The target is a flavodoxin-like domain-containing protein from Thermoplasmata, with the sequence MKVCIVYDSKYGNGKKCVEYLQHIIAAKKYDVEIFSVHETKPSSLPKADYYIFSSPTHIGSPTRKMKKFLRNLSVTKANYALMTTCIDFKTKALQKMEKILQNKGMIKASDGIKIKVNGMKGSLEESYKQKLEEFADKMFSTYPKDA

The starting design is a 72-residue minibinder with the sequence PPTAEELEAMTVMEIIRYIVDNPDQDEADADDLRFLILATRIAAAKAEANGDDPMAEMLRDHARDWERRLRQ

Predicted starting complex, target first:
Amino acid sequence: MKVCIVYDSKYGNGKKCVEYLQHIIAAKKYDVEIFSVHETKPSSLPKADYYIFSSPTHIGSPTRKMKKFLRNLSVTKANYALMTTCIDFKTKALQKMEKILQNKGMIKASDGIKIKVNGMKGSLEESYKQKLEEFADKMFSTYPKDA
Amino acid sequence: PPTAEELEAMTVMEIIRYIVDNPDQDEADADDLRFLILATRIAAAKAEANGDDPMAEMLRDHARDWERRLRQ
């Protein structure tokens, strides 16, 4: 199984989350790659069985760069899950990303996750690693580990 | 919607929470965009006064983008 993680992060919080998530997914014996929206064109993403999109919340929304990336995504009919880092849990970022991906014909495989940050530069909530472990477990609960 | 005076009495996070609830940023008409520009510029100045430069930068980036949309 191949997993493709696509993220936006300016101050490192999102990157820390995605790197830990990559570690968890690799420990499950899946092939996993990480791509920054700042360094990667949507058309350059490899074919994967599962896509994870992560954006910080800016004024209740994902970043403009992530929205543009998702609107230009060439992948369709693949499984996805979403993550956002947010100061306030009253974010619409997951909802907005989901709407774009639904319009592209992508398949929501599990509920998105919100990771709290204490400000633009951090810190991440203390339990973020445990939350990411639970997120990964739910994503792959119906998928054979050694198919 | 809050006036400029009412916005000046709010904290940065109070302004952001109001914007998140109203209006829909993706479906904003010209009047909505004018409010978003005003509110985010006030919030950015408040964030800068509080020493939160990353928040101020993020808010100003959004105000510039909405201003661009308004002129289309």

The site consists mostly of target loops. They present Tyr11, His58, Ile59, Gly60, Ser61, Ile87 and Met120, along with the charged Lys10, Asp88, Lys90 and Lys121. Target helices add Arg64, Lys67, Lys92 and Lys96. The binder meets this surface with helix 2, the loop after it and helix 4.

All structures and effects here are computed, and none has been confirmed by experiment. Each step makes several replacements in the working design, the best binder so far. Replaced residues always belong to the binder, and the partners they touch belong to the target.

Step 1 is I16V+P54Y+D61S+D65E. Ile16 rests on target Ile59, and Pro54 on Tyr11, Met120 and Lys121. Asp61 grazes Arg64, with which Asp65 forms a salt bridge. This binder should bind far less avidly than the starting design, which stays in place. No reliable pose emerges. Tyrosine may be too bulky for the space proline fills, but any of the replacements could contribute.

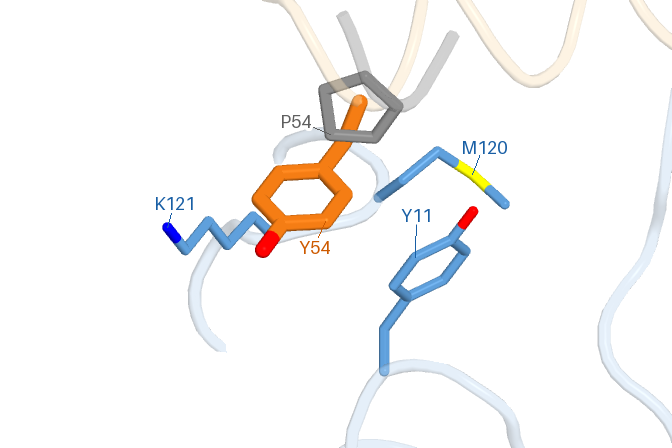
P54Y is shown beside target Tyr11, Met120 and Lys121, with the old side chain gray, the new one orange and target residues blue. Only one of the repeated predictions is pictured each time, with dashes for its possible hydrogen bonds; a bond that most other predictions lack is treated as absent in the text.

Step 2 is D21W+Q25S+D26E+M58T. Asp21 pairs with target Lys90, and Asp26 with Lys67 and Lys96. Gln25 hydrogen-bonds to Ser61 and the Ile59 backbone, while Met58 lies against His58, Ile59 and Met120. Predicted binding is much worse than that of the working design, and the complex cannot be placed with confidence. Serine and threonine may be too short to reach the old partners.

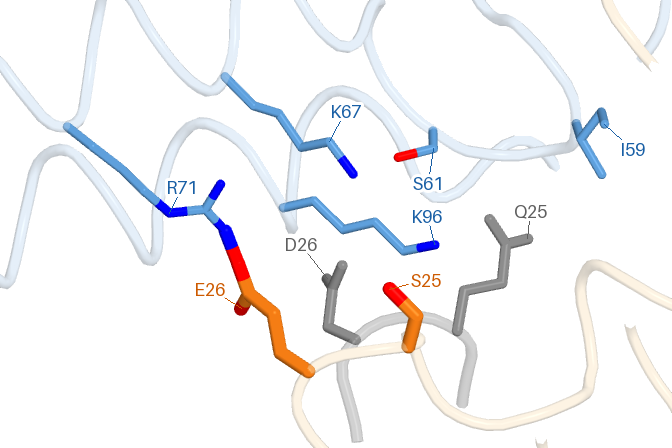
D26E and Q25S are shown with target Ile59, Ser61, Lys67 and Lys96.

Step 3 is D21E+D65H+W66Y. Asp21 and Asp65 form salt bridges with target Lys90 and Arg64, and Trp66 leans on Ile59. Predicted affinity rises, and this variant becomes the working design. Glu21 only brushes Lys92, His65 lies against Arg64, and Tyr66 hardly reaches Ile59. These lighter contacts do not explain the gain, although binder Asp61 now pairs with Arg64. Both original salt bridges appear dispensable.

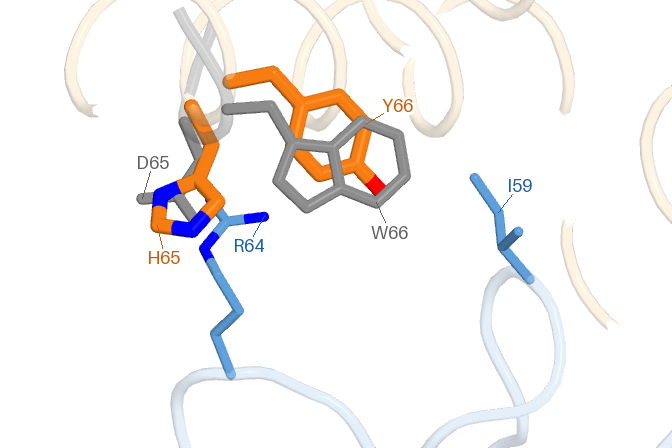
D65H and W66Y are shown with target Ile59 and Arg64.

Step 4 examines P2L+A45E+P54D+H65D. Pro2 and Ala45 have no steady partner, Pro54 sits against target Tyr11, Met120 and Lys121, and His65 against Arg64. Modelled binding is diminished, so the set is dropped. Asp54 keeps the packing and adds a salt bridge to Lys121 and a backbone hydrogen bond with Tyr11. Asp65 pairs with Arg64 again, but binder Glu57 loses its hydrogen bond to Tyr11. Added salt bridges need not help, perhaps because charged groups must shed water to form them.

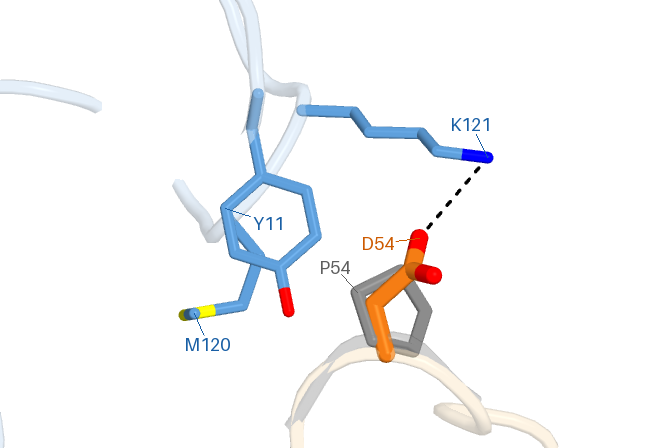
P54D is shown with target Tyr11, Met120 and Lys121.

Step 5 is E57Q+L59Q+D61F+H65R. Glu57 engages target Lys10 and Tyr11, Leu59 touches Ile59, Asp61 pairs with Arg64, and His65 rests on that arginine. The variant should bind much less avidly and is discarded. Its pose is uncertain. Plausibly, removing acids and adding arginine suits this basic surface poorly, as does putting a polar amide against target Ile59.

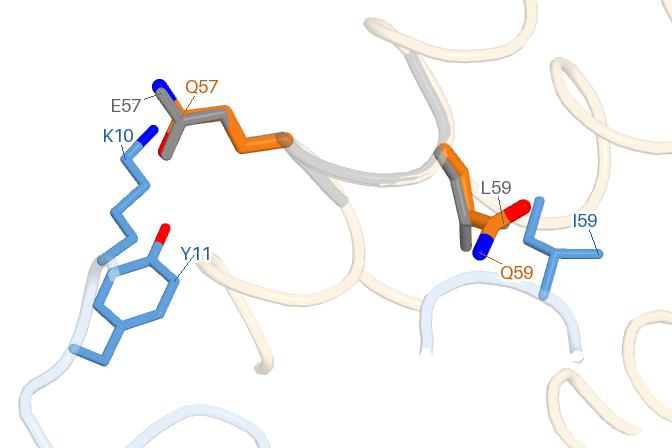
E57Q and L59Q are overlaid on the earlier design's pose near target Lys10, Tyr11 and Ile59.

Step 6 is Q25E+T40L+P54D. Gln25 hydrogen-bonds to the backbone of target Ile59, Thr40 just reaches that residue, and Pro54 contacts Tyr11, Met120 and Lys121. Computed binding is far worse, and the working design stands. Glu25 trades the backbone bond for a salt bridge to Lys67, which binder Asp26 loses. Leu40 remains marginal, and Asp54 again pairs with Lys121 while binder Glu57 loses its bond to Tyr11. The new acids seem to displace existing interactions.

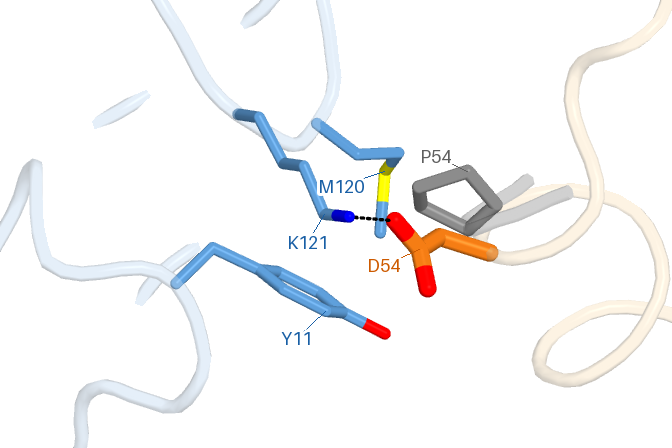
P54D is shown among target Tyr11, Met120 and Lys121.

Step 7 is P23F+Q25N+L36I+R41W. Only Gln25 has a steady partner, the backbone of target Ile59. Predicted affinity rises, and all four replacements are carried forward. Asn25 keeps the hydrogen bond with a shorter side chain, and the other three still make no lasting contact. A less flexible amide may be easier to hold in place, or the others may steady the binder's fold, but their shares cannot be separated.

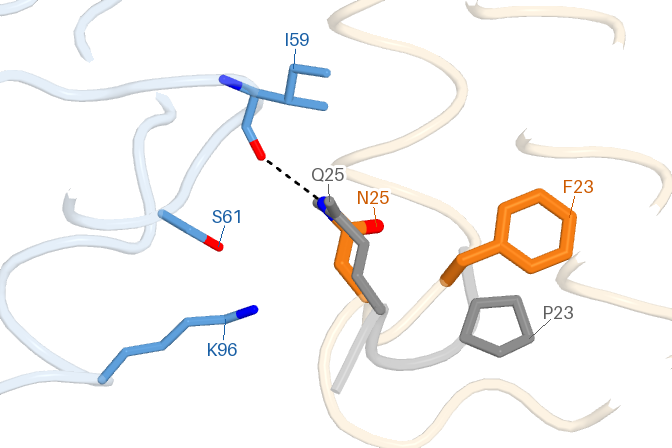
Q25N and P23F are shown with target Ile59, Ser61 and Lys96.

Step 8 examines D26S+P54I+E57R+D61W. Asp26 pairs with target Lys67 and Lys96, Glu57 with Lys10, and Asp61 with Arg64, while Pro54 adjoins Tyr11, Met120 and Lys121. Modelled binding is greatly diminished, and nothing is kept. No dependable complex results. Stripping these acids and placing arginine near Lys10 probably spoils the charge match.

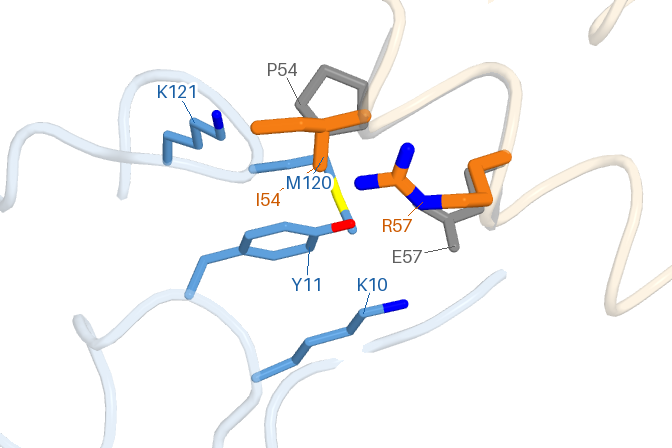
P54I and E57R are superposed on the earlier design's pose near target Lys10, Tyr11, Met120 and Lys121.

Step 9 is I16L+T40Y+P54F+H62Y. Ile16 contacts target Ile59, Thr40 grazes it, and His62 touches both it and His58. Pro54 meets Tyr11, Met120 and Lys121. This binder should bind far less avidly and is set aside. With no trustworthy pose to inspect, crowding by the larger aromatic rings is only a guess.

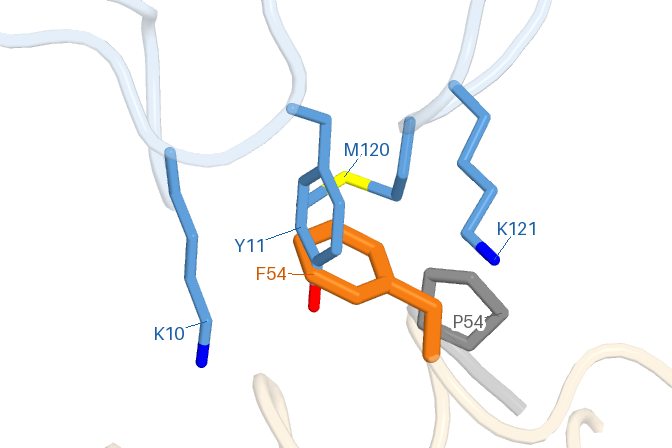
P54F is laid onto the earlier design's pose beside target Lys10, Tyr11, Met120 and Lys121.

Step 10 is P1Y+N25E+T40L. Pro1 has no steady partner, Asn25 bonds to the backbone of target Ile59, and Thr40 lightly touches that residue. Predicted binding is worse, so the working design is unchanged. Tyr1 and Leu40 add no contact. Glu25 reaches Ser61, Lys67 and Lys96 but gives up the backbone bond. Binder Asp24 and Asp26 lose their salt bridges to Lys96, and binder Ile19 leaves Ile59. As in step 6, the extra acid seems to compete with its neighbors, and it lacks an amide's hydrogen-bond donor.

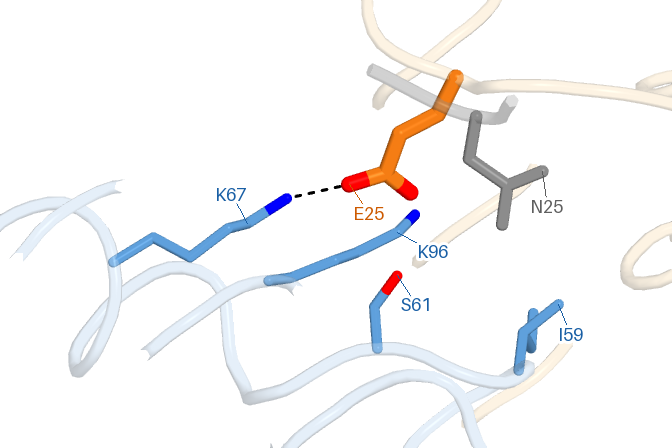
N25E is shown with target Ile59, Ser61, Lys67 and Lys96.

Step 11 is D26N+P54Y+D61N+R68K. Asp26 pairs with target Lys67 and Lys96, and Asp61 with Arg64. Arg68 sits near that same positive charge, and Pro54 against Tyr11, Met120 and Lys121. Computed affinity falls sharply, the pose is unresolved, and the set is dropped. Asparagine keeps aspartate's shape without its charge, so lost salt bridges may matter, though Tyr54 confounds the comparison.

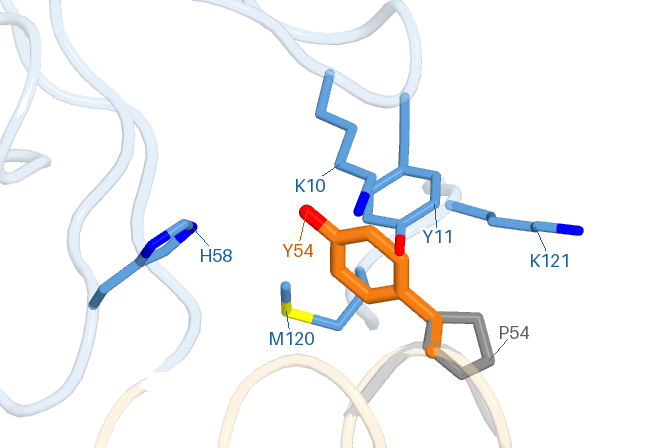
P54Y is overlaid on the earlier design's pose near target Tyr11, His58, Met120 and Lys121.

Step 12 examines M13E+V20I+L59F. Met13 rests on target Ile87, Val20 on Ile59, Gly60 and Lys92, and Leu59 on Ile59. Predicted binding is strongly diminished, and none is retained. Glu13 lands near the like charge of Asp88. Ile20 leaves Ile59 and picks up Asp88 and Lys90. Phe59 still touches Ile59, but binder Ile16 does not, and binder Glu57 loses Lys10. Repulsion and disturbed packing probably outweigh new contacts from the binder's loop to Ser61 and Lys96.

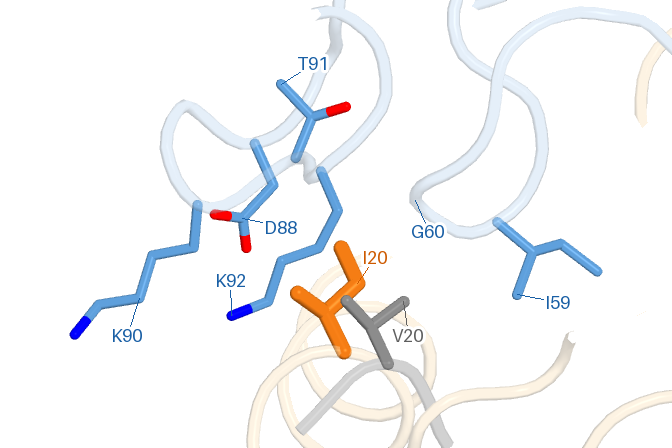
V20I is shown with target Ile59, Gly60, Asp88, Lys90 and Lys92.

Step 13 is A30P+N50Q+E57Y+R68Y. Ala30 and Asn50 have no steady partner, Glu57 pairs with target Lys10, and Arg68 lies close to Arg64. This binder should bind more avidly, and it becomes the working design. Tyr57 lies against Lys10, while Pro30, Gln50 and Tyr68 make no lasting contact. Binder Asn25 gains hydrogen bonds to Ser61 and Lys96, and binder Asp26 settles against Lys96. Relief of the repulsion between arginines may help, as may a ring against lysine's hydrocarbon stem, but neither is isolated.

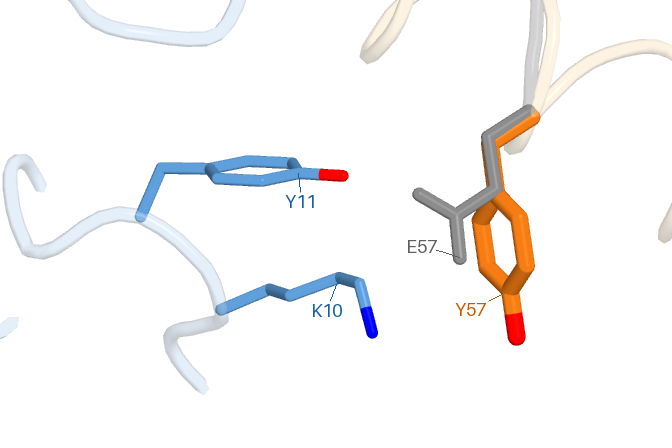
E57Y is shown with target Lys10 and Tyr11.

Step 14 is R17W+V20M+E21L. Arg17 pairs with target Asp88, and Glu21 grazes Lys90. Val20 contacts Ile59, Gly60 and Lys92, with a backbone hydrogen bond to that lysine. Modelled binding is much worse, and the variant is discarded. Trp17 touches Asp88 but cannot balance its charge. Met20 keeps Gly60 and the backbone bond but packs toward Lys90, leaving Ile59. Leu21 only skims Lys92, and binder Asp26 no longer rests on Lys96. The lost salt bridge and poorer fit are likely causes.

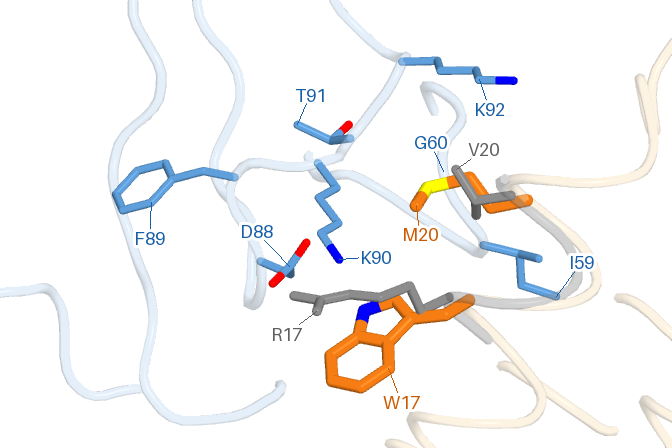
V20M and R17W are shown with target Ile59, Gly60, Asp88, Lys90 and Lys92.

Step 15 is V20L+E21P+Y57F+L59Y. Val20 sits against target Ile59, Gly60 and Lys92, Glu21 brushes Lys90, Tyr57 lies on Lys10, and Leu59 on Ile59. Predicted affinity falls steeply, so the working design stays. No clear pose is found. Proline may distort helix 2, and the larger residues at 20 and 59 may crowd the target loop.

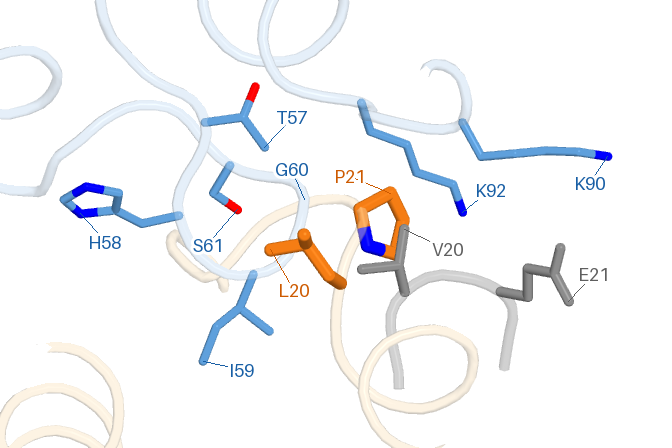
V20L and E21P are superposed on the earlier design's pose near target Ile59, Gly60, Lys90 and Lys92.

Step 16 examines M13Y+A45E+P54D+Y57E. Met13 touches target Ile87, Ala45 has no steady partner, Pro54 meets Tyr11, Met120 and Lys121, and Tyr57 meets Lys10. Computed binding is greatly diminished, and the set is dropped. Tyr13 keeps Ile87, Glu45 stays unengaged, and Asp54 again pairs with Lys121. Glu57 does not recover its former salt bridge. Losing Lys10 may cost affinity, as may losing the proline that suits the start of a helix.

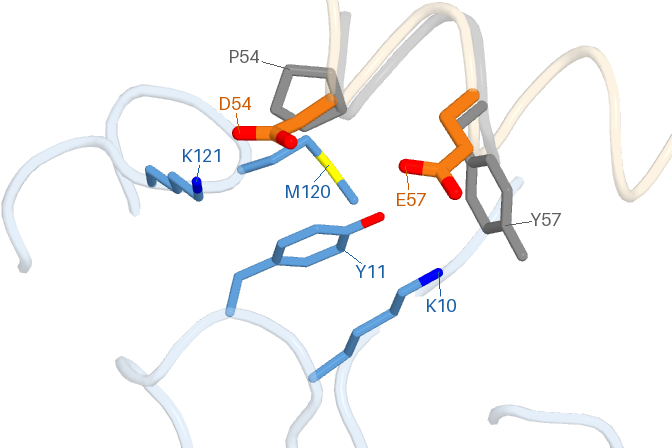
P54D and Y57E are shown with target Lys10, Tyr11, Met120 and Lys121.

Step 17 is I16V+R17M+N25Q+L59F. Ile16 and Leu59 press on target Ile59, Arg17 pairs with Asp88, and Asn25 bonds to Ser61, Lys96 and the Ile59 backbone. The variant should bind far less avidly and is not kept. Val16 scarcely reaches Ile59, though Phe59 maintains contact. Met17 touches Asp88 and Lys90 without a salt bridge, and Gln25 loses Ser61. Binder Val20 parts from Lys92, and binder Asp26 stops resting on Lys96. Together these suggest that helix 2 and its loop sit less snugly.

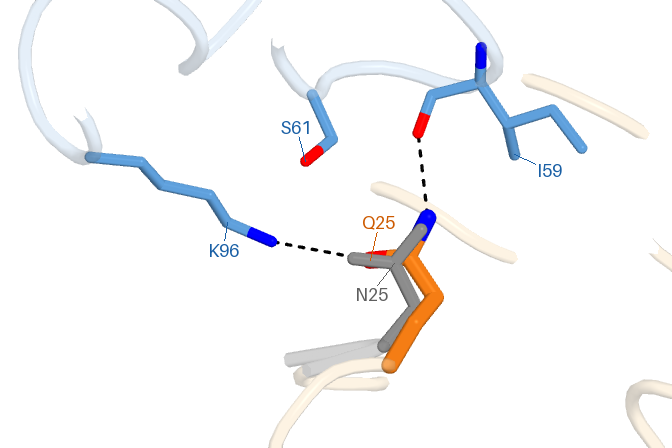
N25Q is shown with target Ile59, Ser61 and Lys96.

Step 18 is R17H+V20L+D26A+L59F. Arg17 pairs with target Asp88, and Asp26 with Lys67 and Lys96. Val20 contacts Ile59, Gly60 and Lys92, and Leu59 also meets Ile59. Predicted binding is far worse, with no credible pose, and the working design holds. The set probably removes charge pairing while straining the nonpolar packing.

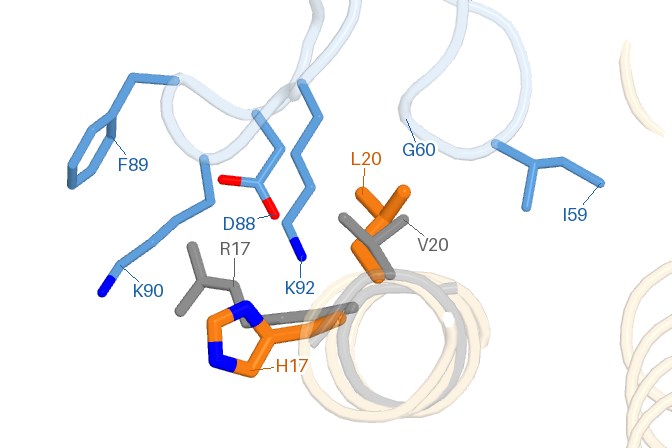
V20L and R17H are laid onto the earlier design's pose near target Ile59, Gly60, Asp88 and Lys92.

Step 19 is P54K+L59G+D61E. Pro54 lies against target Tyr11, Met120 and Lys121, Leu59 against Ile59, and Asp61 pairs with Arg64. Modelled affinity falls sharply, the placement is unreliable, and the set is discarded. Lys54 may repel Lys121, while glycine removes a nonpolar contact and could loosen helix 4.

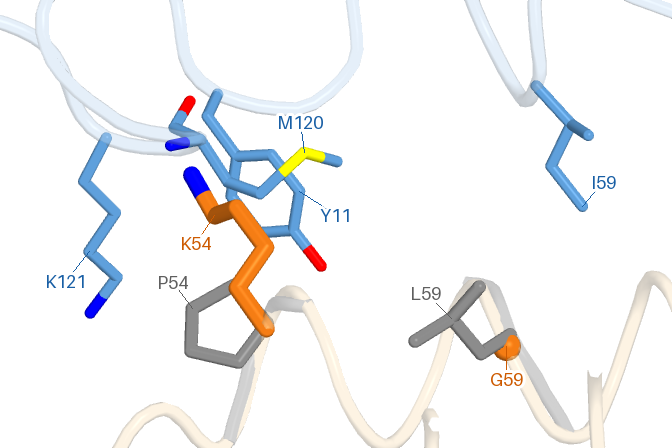
P54K and L59G are overlaid on the earlier design's pose near target Tyr11, Ile59, Met120 and Lys121.

The best design is that of step 13, carrying D21E+P23F+Q25N+A30P+L36I+R41W+N50Q+E57Y+D65H+W66Y+R68Y. It has a confidently modelled interface and is predicted to bind far better than the starting design. Its sequence is PPTAEELEAMTVMEIIRYIVENFDNDEADPDDLRFIILATWIAAAKAEAQGDDPMAYMLRDHARHYEYRLRQ

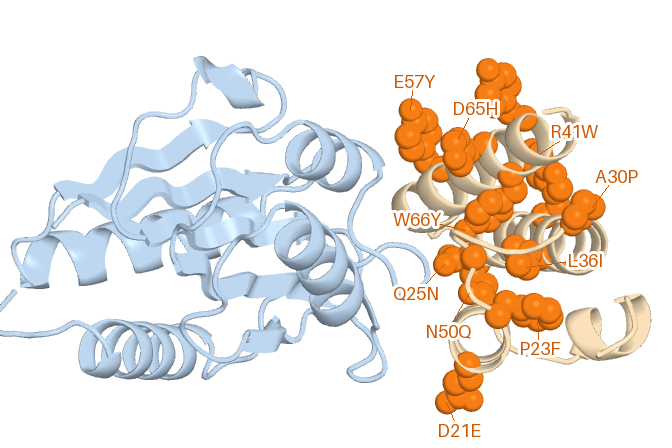
The final complex is shown with the target pale blue, the binder pale orange and side chains that differ from the start as orange spheres.

The predictions favor a close nonpolar fit around target Ile59, supplied by binder Ile16, Ile19, Val20, Met58, Leu59 and His62. Compact valine suits position 20, since isoleucine and methionine both lose Ile59, and every variant replacing Ile16 or Leu59 fares much worse. Nearby, binder Met13 covers target Ile87, and binder Pro54 and Met55 meet target Met120. No variant with an aromatic, branched or charged residue at 54 improves on proline.

Around this center, the predictions favor well-placed polar groups: binder Arg17 for target Asp88, Asp24 and Asp26 for Lys96, Asp26 also for Lys67, and Asp61 for Arg64. Position 25 appears to want a short neutral amide that can bond to the target's Ile59 backbone and Ser61. Rings at binder positions 57 and 65 can lie against target Lys10 and Arg64 in place of salt bridges.

The predictions argue against extra bulk near target Ile59, like charges beside target Asp88, Arg64 or Lys121, and acids added at binder positions 25 or 54 merely because a lysine is within reach. Since the replacements always come in groups, each of these preferences remains an inference.